# Nanobody design against a Cyclobacteriaceae ATP-dependent zinc protease

The target is an ATP-dependent zinc protease from Cyclobacteriaceae, possibly a single domain of it: MKIIGRKERIHLPDWGVKNIIAKVDTGAYTSSIHCSHIAVDDGGVLHFVVLDPSHKQYKNTVQQTSTYEVKKVTSSSGQSEMRYKVKTRVVIFEEEIEAEFTLTNRSEMKYPILLGRKLLKGRFLVDVSKMYLAKKSKRTAL

The starting nanobody, numbered sequentially along its chain, is: QVQLVETGGGLVQPGGSLRLSCTASGFSISDYWMTWYRQAPGKQRELVAVIIDSGSATNYTDSVRGRFTISRDNTKNMVYLQMNSLKPEDTAVYYCNVLSRRSWGQGTQVTVSS

Structure prediction before any mutation:
């Protein structure tokens, strides 16, 4: 198993996102990504915009998928929100992983991508003293 | 009363251009994602283009990407579709709508024929 640091650079090729920092979050089962806009049309198609203009990797593209999971989540304060999960390819350590992401609209997040235990399990050991080890693995020719 | 009125269709030769307009009344488009759909004879209505409420992100069906441009003017309550390099396959009735699709307008006919 490879060692992953507390933060790593990844690519999300299906969404055209390259070289973005993702934070490892062992407290979360499912990975998450900030989406500035999320909507479902009458036909049940999910439309979403990955990231927002404050991010260098932001694309001016509305993504869409008919294949997603949805769950209404009610907090202890009584507030409800819809939570959507989608699958996408993640490239890290020059390896392509199909991963699930919960779409979140959180403009205050410093790191818009969290990598959860479902992605990490059986693939990575987490070294919280390290970061950006995936960038070093791009030197596999060494 | 909520209405969406499509205009700007017509007969055009292959390789030509048209600009479609959608005028909304009875509501403000500034709060909505807007879309263009088209329906060719004997086919299901298909999504052509989408634009978010601020106008900063769009998408297109593959067959029109690079040729069509969706835009909006929230101050005029209008949505546009600039259609370039038109092909016979683009022949259809074109409709605008909000993303959650409400009642359809009458649409505007686009015919691409030599």
């Amino acid at each position: 198993m490879k060692i992953i640091g507390r933060k790593e650079r990844i690519h999300l090729p299906d969404w055209g996102v390259k070289n973005i920092i993702a934070k490892v979050d062992t407290g979360a089962y499912t990975s998450s990504i900030h989406c500035s806009h999320i909507a479902v049309d009458d036909g049940g198609v999910l439309h979403f915009v990955v990231l927002d203009p404050s991010h260098k990797q932001y694309k001016n593209t509305v993504q869409q998928t008919s294949t997603y999971e949805v769950k209404k989540v009610t907090s202890s304060s009584g507030q409800s929100e819809m939570r959507y999960k989608v699958k996408t390819r993640v490239v890290i350590f020059e390896e392509e992983i199909e991963a699930e992401f919960t779409l979140t609209n959180r403009s205050e997040m410093k790191y818009p991508i969290l990598l959860g235990r479902k992605l990490l399990k059986g693939r990575f050991l987490v070294d919280v003293s390290k970061m950006y080890l995936a960038k070093k693995s791009k030197r596999t020719a060494l | 009363q909520v209405q969406l009125v499509e205009t700007g269709g017509g007969l055009v030769q292959p390789g030509g251009s048209l600009r479609l307009s959608c005028t909304a009344s009875g509501f403000s488009i500034s709060d909505y994602w807007m879309t263009w759909y088209r329906q060719a004879p004997g086919k299901q209505r298909e999504l052509v283009a989408v634009i978010i409420d601020s106008g900063s992100a769009t998408n297109y069906t593959d067959s029109v990407r690079g040729r069509f441009t969706i835009s909006r003017d929230n101050t005029k309550n209008m949505v546009y579709l600039q259609m370039n390099s038109l092909k016979p396959e683009d022949t259809a009735v074109y409709y605008c709508n909000v993303l959650s699709r409400r009642s359809w307008g009458q649409g505007t006919q686009v015919t691409v024929s030599s």

All structures and binding outcomes here come from computational prediction, and none is measured.

## The strand face around the target's His37

The first variant carries W33Y in CDR1, where the binder's Trp33 rests against the target's His37, Ala39, His47 and Val62. In this variant, the binder's predicted hold on the target is far weaker than in the starting design, which remains the current lead. No reliable binding geometry emerges. Tyrosine keeps an aromatic ring but may push its hydroxyl into a spot with no hydrogen-bond partner.

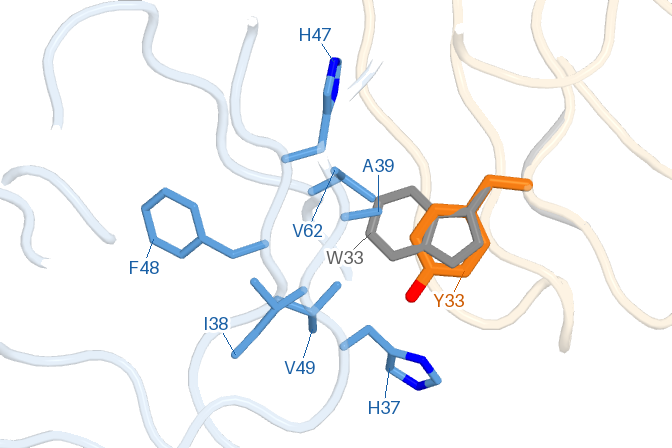
W33Y is laid onto the earlier design's pose near the target's His37, Ala39, His47 and Val62, with the old side chain gray, the new one orange and target residues blue. These views use one predicted model apiece and draw its polar contacts as dashes; some don't hold up in repeat predictions, and the text doesn't count them.

The next variant combines I52L in CDR2 with S100R in CDR3. The binder's Ile52 lies against the target's His37, while its Ser100 only grazes Val40, Asp41 and Asp42. This variant is predicted to be a worse binder than the current lead, and its placement is uncertain. Either the shifted branch of leucine or the bulk of arginine could be responsible.

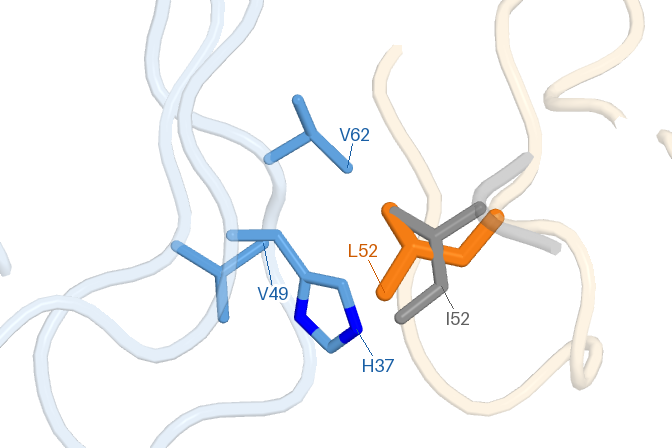
I52L is shown with the target's His37, Val49 and Val62.

A57T alters a CDR2 alanine that nestles against the target's Val49, Asn60 and Thr61. The variant brings a large loss in predicted affinity, and the model cannot settle on a bound arrangement. A space that suits a methyl group may be too tight for a branched, partly polar side chain.

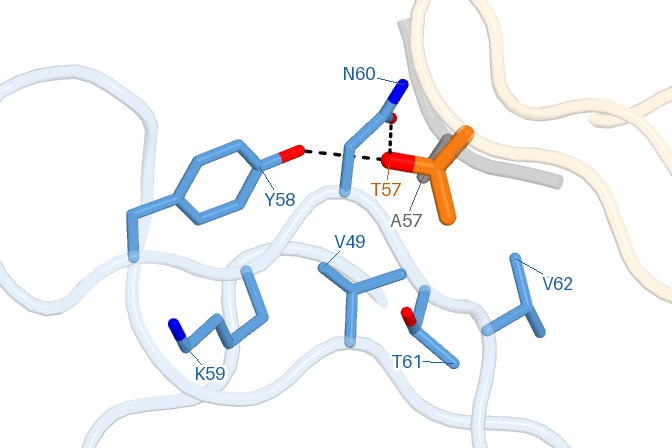
A57T is shown among the target's Val49, Asn60, Thr61 and Val62.

## CDR3 beside the target's Asp41 and His47

I52V and L99Y come together, replacing the binder's Ile52, which meets the target's His37, and Leu99, which meets Asp41 and His47. The variant is predicted to perform far worse than the current lead, with no dependable picture of its contacts. Valine removes a carbon from one contact while tyrosine adds a large ring to another, and the two effects cannot be separated.

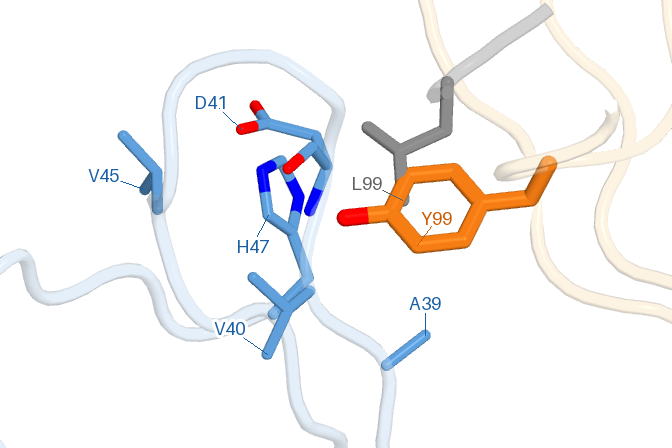
L99Y is shown with the target's Ala39, Val40, Asp41 and His47.

L99Q changes the same leucine alone, again beside the target's Asp41 and His47. The binder's modelled hold is far weaker, and its position on the target is unresolved. Glutamine is close to leucine in size, so the result suggests that this spot needs a nonpolar surface despite its polar neighbours.

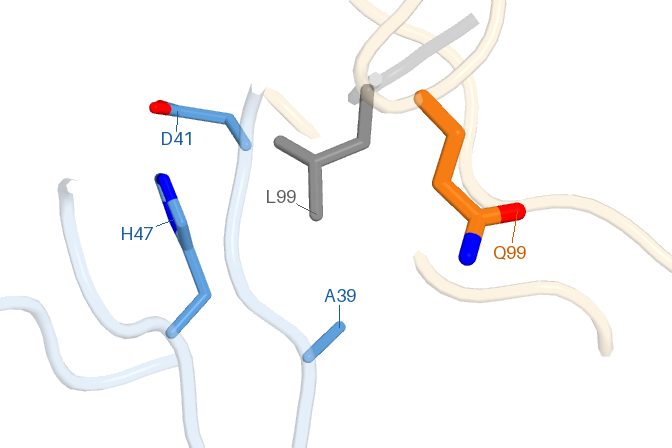
L99Q is laid onto the earlier design's pose beside the target's Ala39, Asp41 and His47.

## From the target's His37 to its Tyr58 loop

D53S replaces a CDR2 aspartate that makes only glancing contact with the target's His37. The variant is expected to be a worse binder than the current lead, and no trustworthy complex is obtained. So light a contact does not explain the loss, though the acidic group may favour the histidine or help shape CDR2.

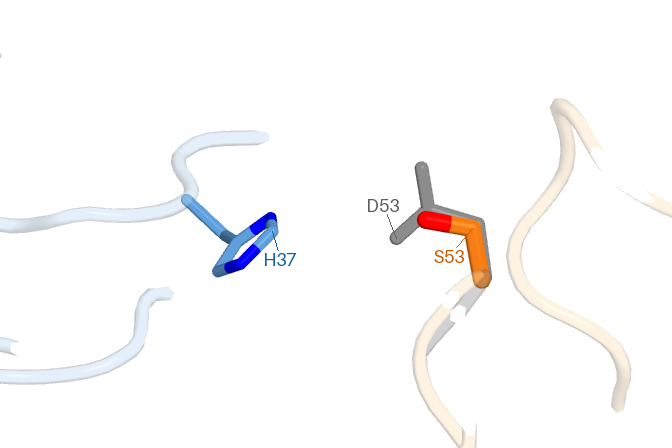
D53S is laid onto the earlier design's pose next to the target's His37.

S56D changes a binder serine that has a backbone hydrogen bond with the target's Asn60. This variant gives a gain in predicted affinity and becomes the current lead. Asp56 keeps that bond and adds one to the target's Tyr58. A carboxylate is a good acceptor for a tyrosine hydroxyl, so it plausibly gives CDR2 another anchor on this loop.

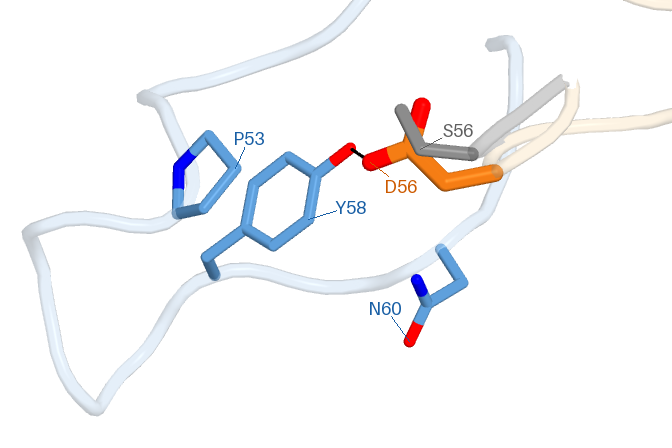
S56D is shown with the target's Pro53, Tyr58 and Asn60.

With Asp56 in place, A57S replaces the binder alanine that now touches the target's Val49 and Asn60. The variant is predicted to perform far worse than the current lead and cannot be placed with confidence. Serine adds only a hydroxyl, so this result and the threonine one together suggest that the site tolerates little added polarity or volume.

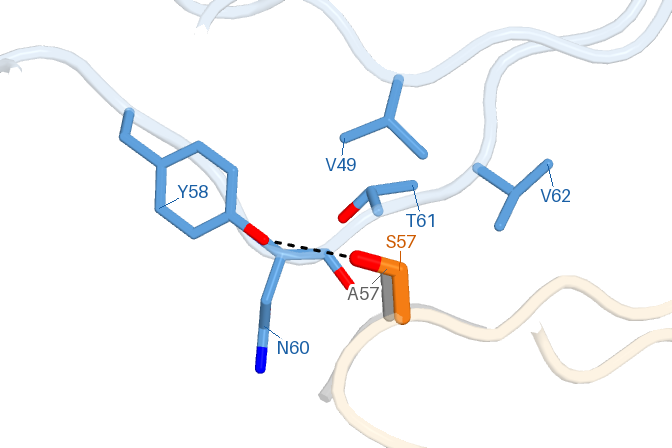
A57S is shown among the target's Val49, Asn60, Thr61 and Val62.

The next variant pairs W33F with D53E. The binder's Trp33 covers the target's His37, Ala39, His47 and Val62, and its Asp53 just brushes His37. The predicted hold on the target is far stronger, and both mutations pass into the current lead.

Phe33 gives up Val62 but keeps the other contacts, while Glu53 forms a hydrogen bond to His37. The extra methylene of glutamate probably supplies the reach that aspartate lacks. Phenylalanine offers a ring without the hydroxyl that may trouble tyrosine here. Neither mutation is tested alone, so the credit belongs to the pair.

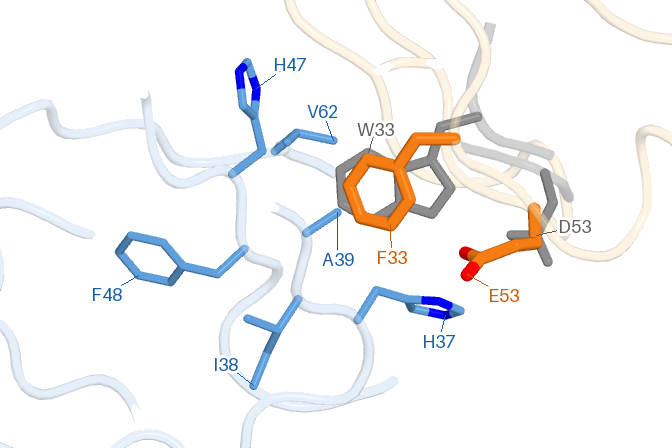
W33F and D53E are shown with the target's His37, Ala39, His47 and Val62.

## CDR3, its surroundings and the target's Asp42 loop

L99K replaces the binder leucine that, in the current lead, lies against the target's Ala39, Asp41 and His47. The variant is predicted to be a far worse binder. Lys99 touches only Val40 and forms no salt bridge with Asp41. The binder's Arg102 also loses its contact and salt bridge with the target's Asp42, and its Asp56 loses the bond to Tyr58.

New contacts from the binder's Tyr37, Val50 and Asn59, to the target's Asp41, His47 and Gln64 respectively, do not make up the difference. As with glutamine, a polar tip seems a poor substitute for hydrocarbon here, even with an acid nearby.

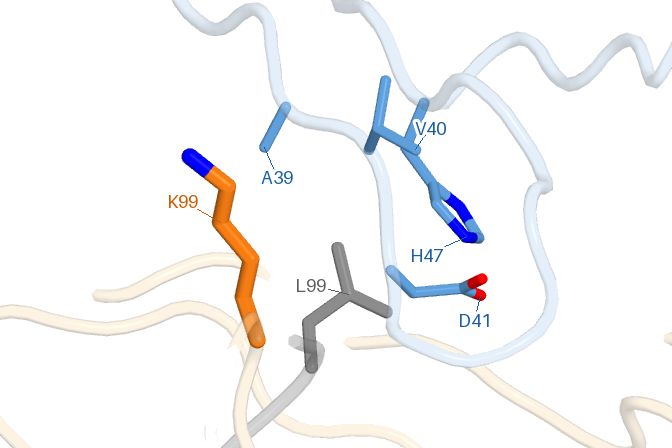
L99K is shown with the target's Ala39, Val40, Asp41 and His47.

A57G and R101Y arrive together. The binder's Ala57 sits against the target's Val49, Asn60 and Thr61, while its Arg101 skims Asp42. The variant shows a large loss in predicted affinity. Gly57 only grazes Asn60 and Val62, and Tyr101 makes no lasting contact with the target. Removing the methyl probably leaves a gap and loosens CDR2, but the lost positive charge may contribute too.

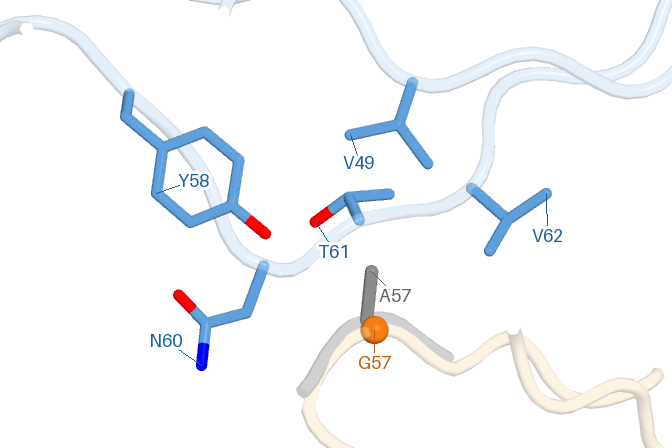
A57G is shown with the target's Val49, Asn60, Thr61 and Val62.

R101P changes that arginine alone, at the fringe of the target's Asp42. The variant is predicted to perform worse than the current lead. Pro101 has no persistent target contact, and the binder's Ala57 slips off Thr61, although its Tyr37 gains a hydrogen bond to Asp41 and its Asn59 reaches Gln64. Arginine may supply a loose attraction to the acidic patch that neither proline nor tyrosine offers, and proline may also constrain CDR3.

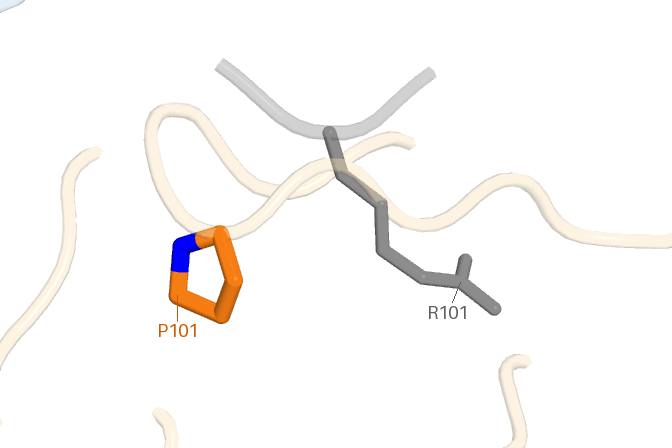
R101P is shown with the old binder laid onto the new pose and no target residue close enough to draw.

L99I returns to the binder leucine facing the target's Ala39, Asp41 and His47. The binder's predicted hold is stronger, and this variant becomes the current lead. Ile99 keeps those contacts and adds a hydrogen bond between its backbone and that of the target's Asp42. Elsewhere, the binder's Ile52 reaches Val49 and its Asn59 reaches Gln64.

Isoleucine preserves the size and nonpolar character of leucine. Its branch next to the backbone favours an extended chain, which may line CDR3 up for the new bond.

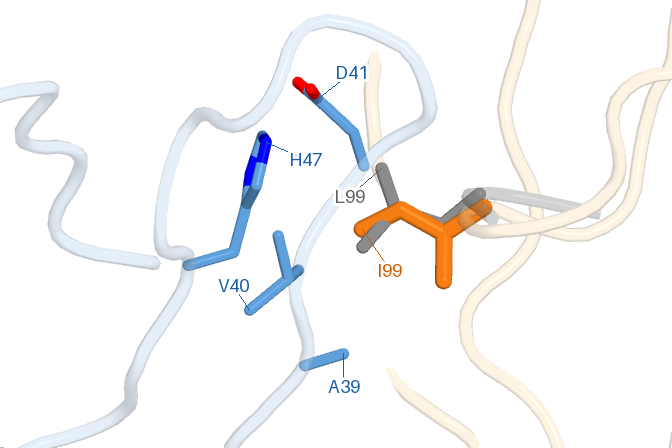
L99I is shown with the target's Ala39, Val40, Asp41 and His47.

## CDR2 along the target's Tyr58 to Val62

D56I replaces the binder aspartate that has a hydrogen bond to the target's Tyr58 and a backbone bond with Asn60. The variant is expected to be a worse binder than the current lead. Ile56 leans on Tyr58 but makes neither bond, and the binder's Ile52 and Ala57 lose touch with Val49 and Thr61, respectively. Hydrogen bonding appears to seat this stretch better than nonpolar contact does.

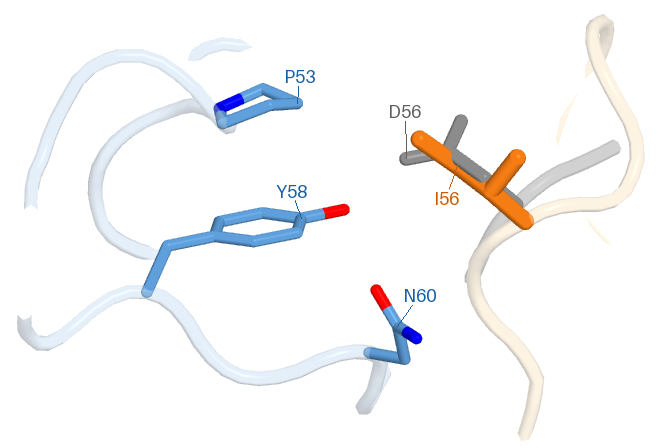
D56I is shown with the target's Pro53, Tyr58 and Asn60.

V50R changes a binder valine that rests on the target's Val62. The variant suffers a large loss in predicted affinity, and no convincing bound structure results. A long, charged side chain probably cannot fit where a small hydrophobic one meets another.

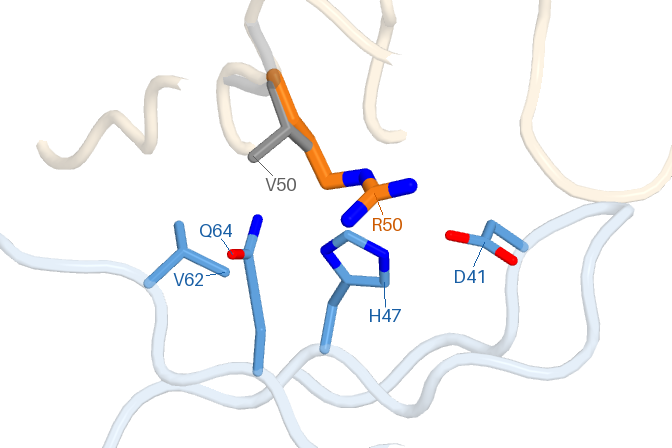
V50R is laid onto the earlier design's pose near the target's Asp41, His47, Val62 and Gln64.

## The complete interface

The best design carries W33F, D53E, S56D and L99I. It is predicted to bind far better than the start, and its interface is modelled with confidence. Its sequence is: QVQLVETGGGLVQPGGSLRLSCTASGFSISDYFMTWYRQAPGKQRELVAVIIESGDATNYTDSVRGRFTISRDNTKNMVYLQMNSLKPEDTAVYYCNVISRRSWGQGTQVTVSS

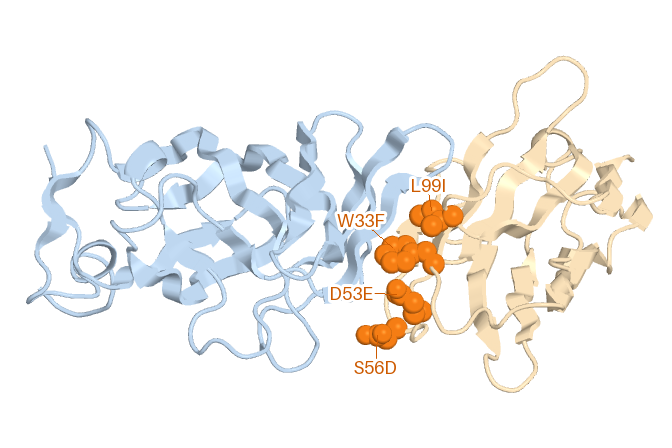
The whole final complex is shown with the target pale blue, the binder pale orange and the side chains that differ from the start as orange spheres.

The predictions favour compact nonpolar side chains against the target's strands. The binder's Phe33 covers His37, Ile38, Ala39 and His47, and its Ile99 meets Ala39, Asp41 and His47. Its Ile52 touches His37 and Val49, Val50 touches Val62, and Ala57 fits against Asn60 and Thr61.

Polar anchors surround these contacts. The predictions favour acidic binder residues at 53 and 56, with Glu53 (tested only alongside Phe33) bonding to the target's His37 and Asp56 to Tyr58. The binder's Thr58 pairs backbone to backbone with Asn60 and Val62, its Asn59 bonds to Gln64 and the Val62 backbone, and its Arg102 forms a salt bridge with Asp42. These last three are never mutated, so the case for keeping them rests on modelled contacts alone.

On the binder, the predictions argue against tyrosine at 33, arginine at 50, serine at 53, isoleucine at 56, hydroxyl-bearing residues at 57, glutamine or lysine at 99, and proline at 101. Overall, they favour a closely fitted nonpolar centre, with charges placed where they can reach a specific partner on the target.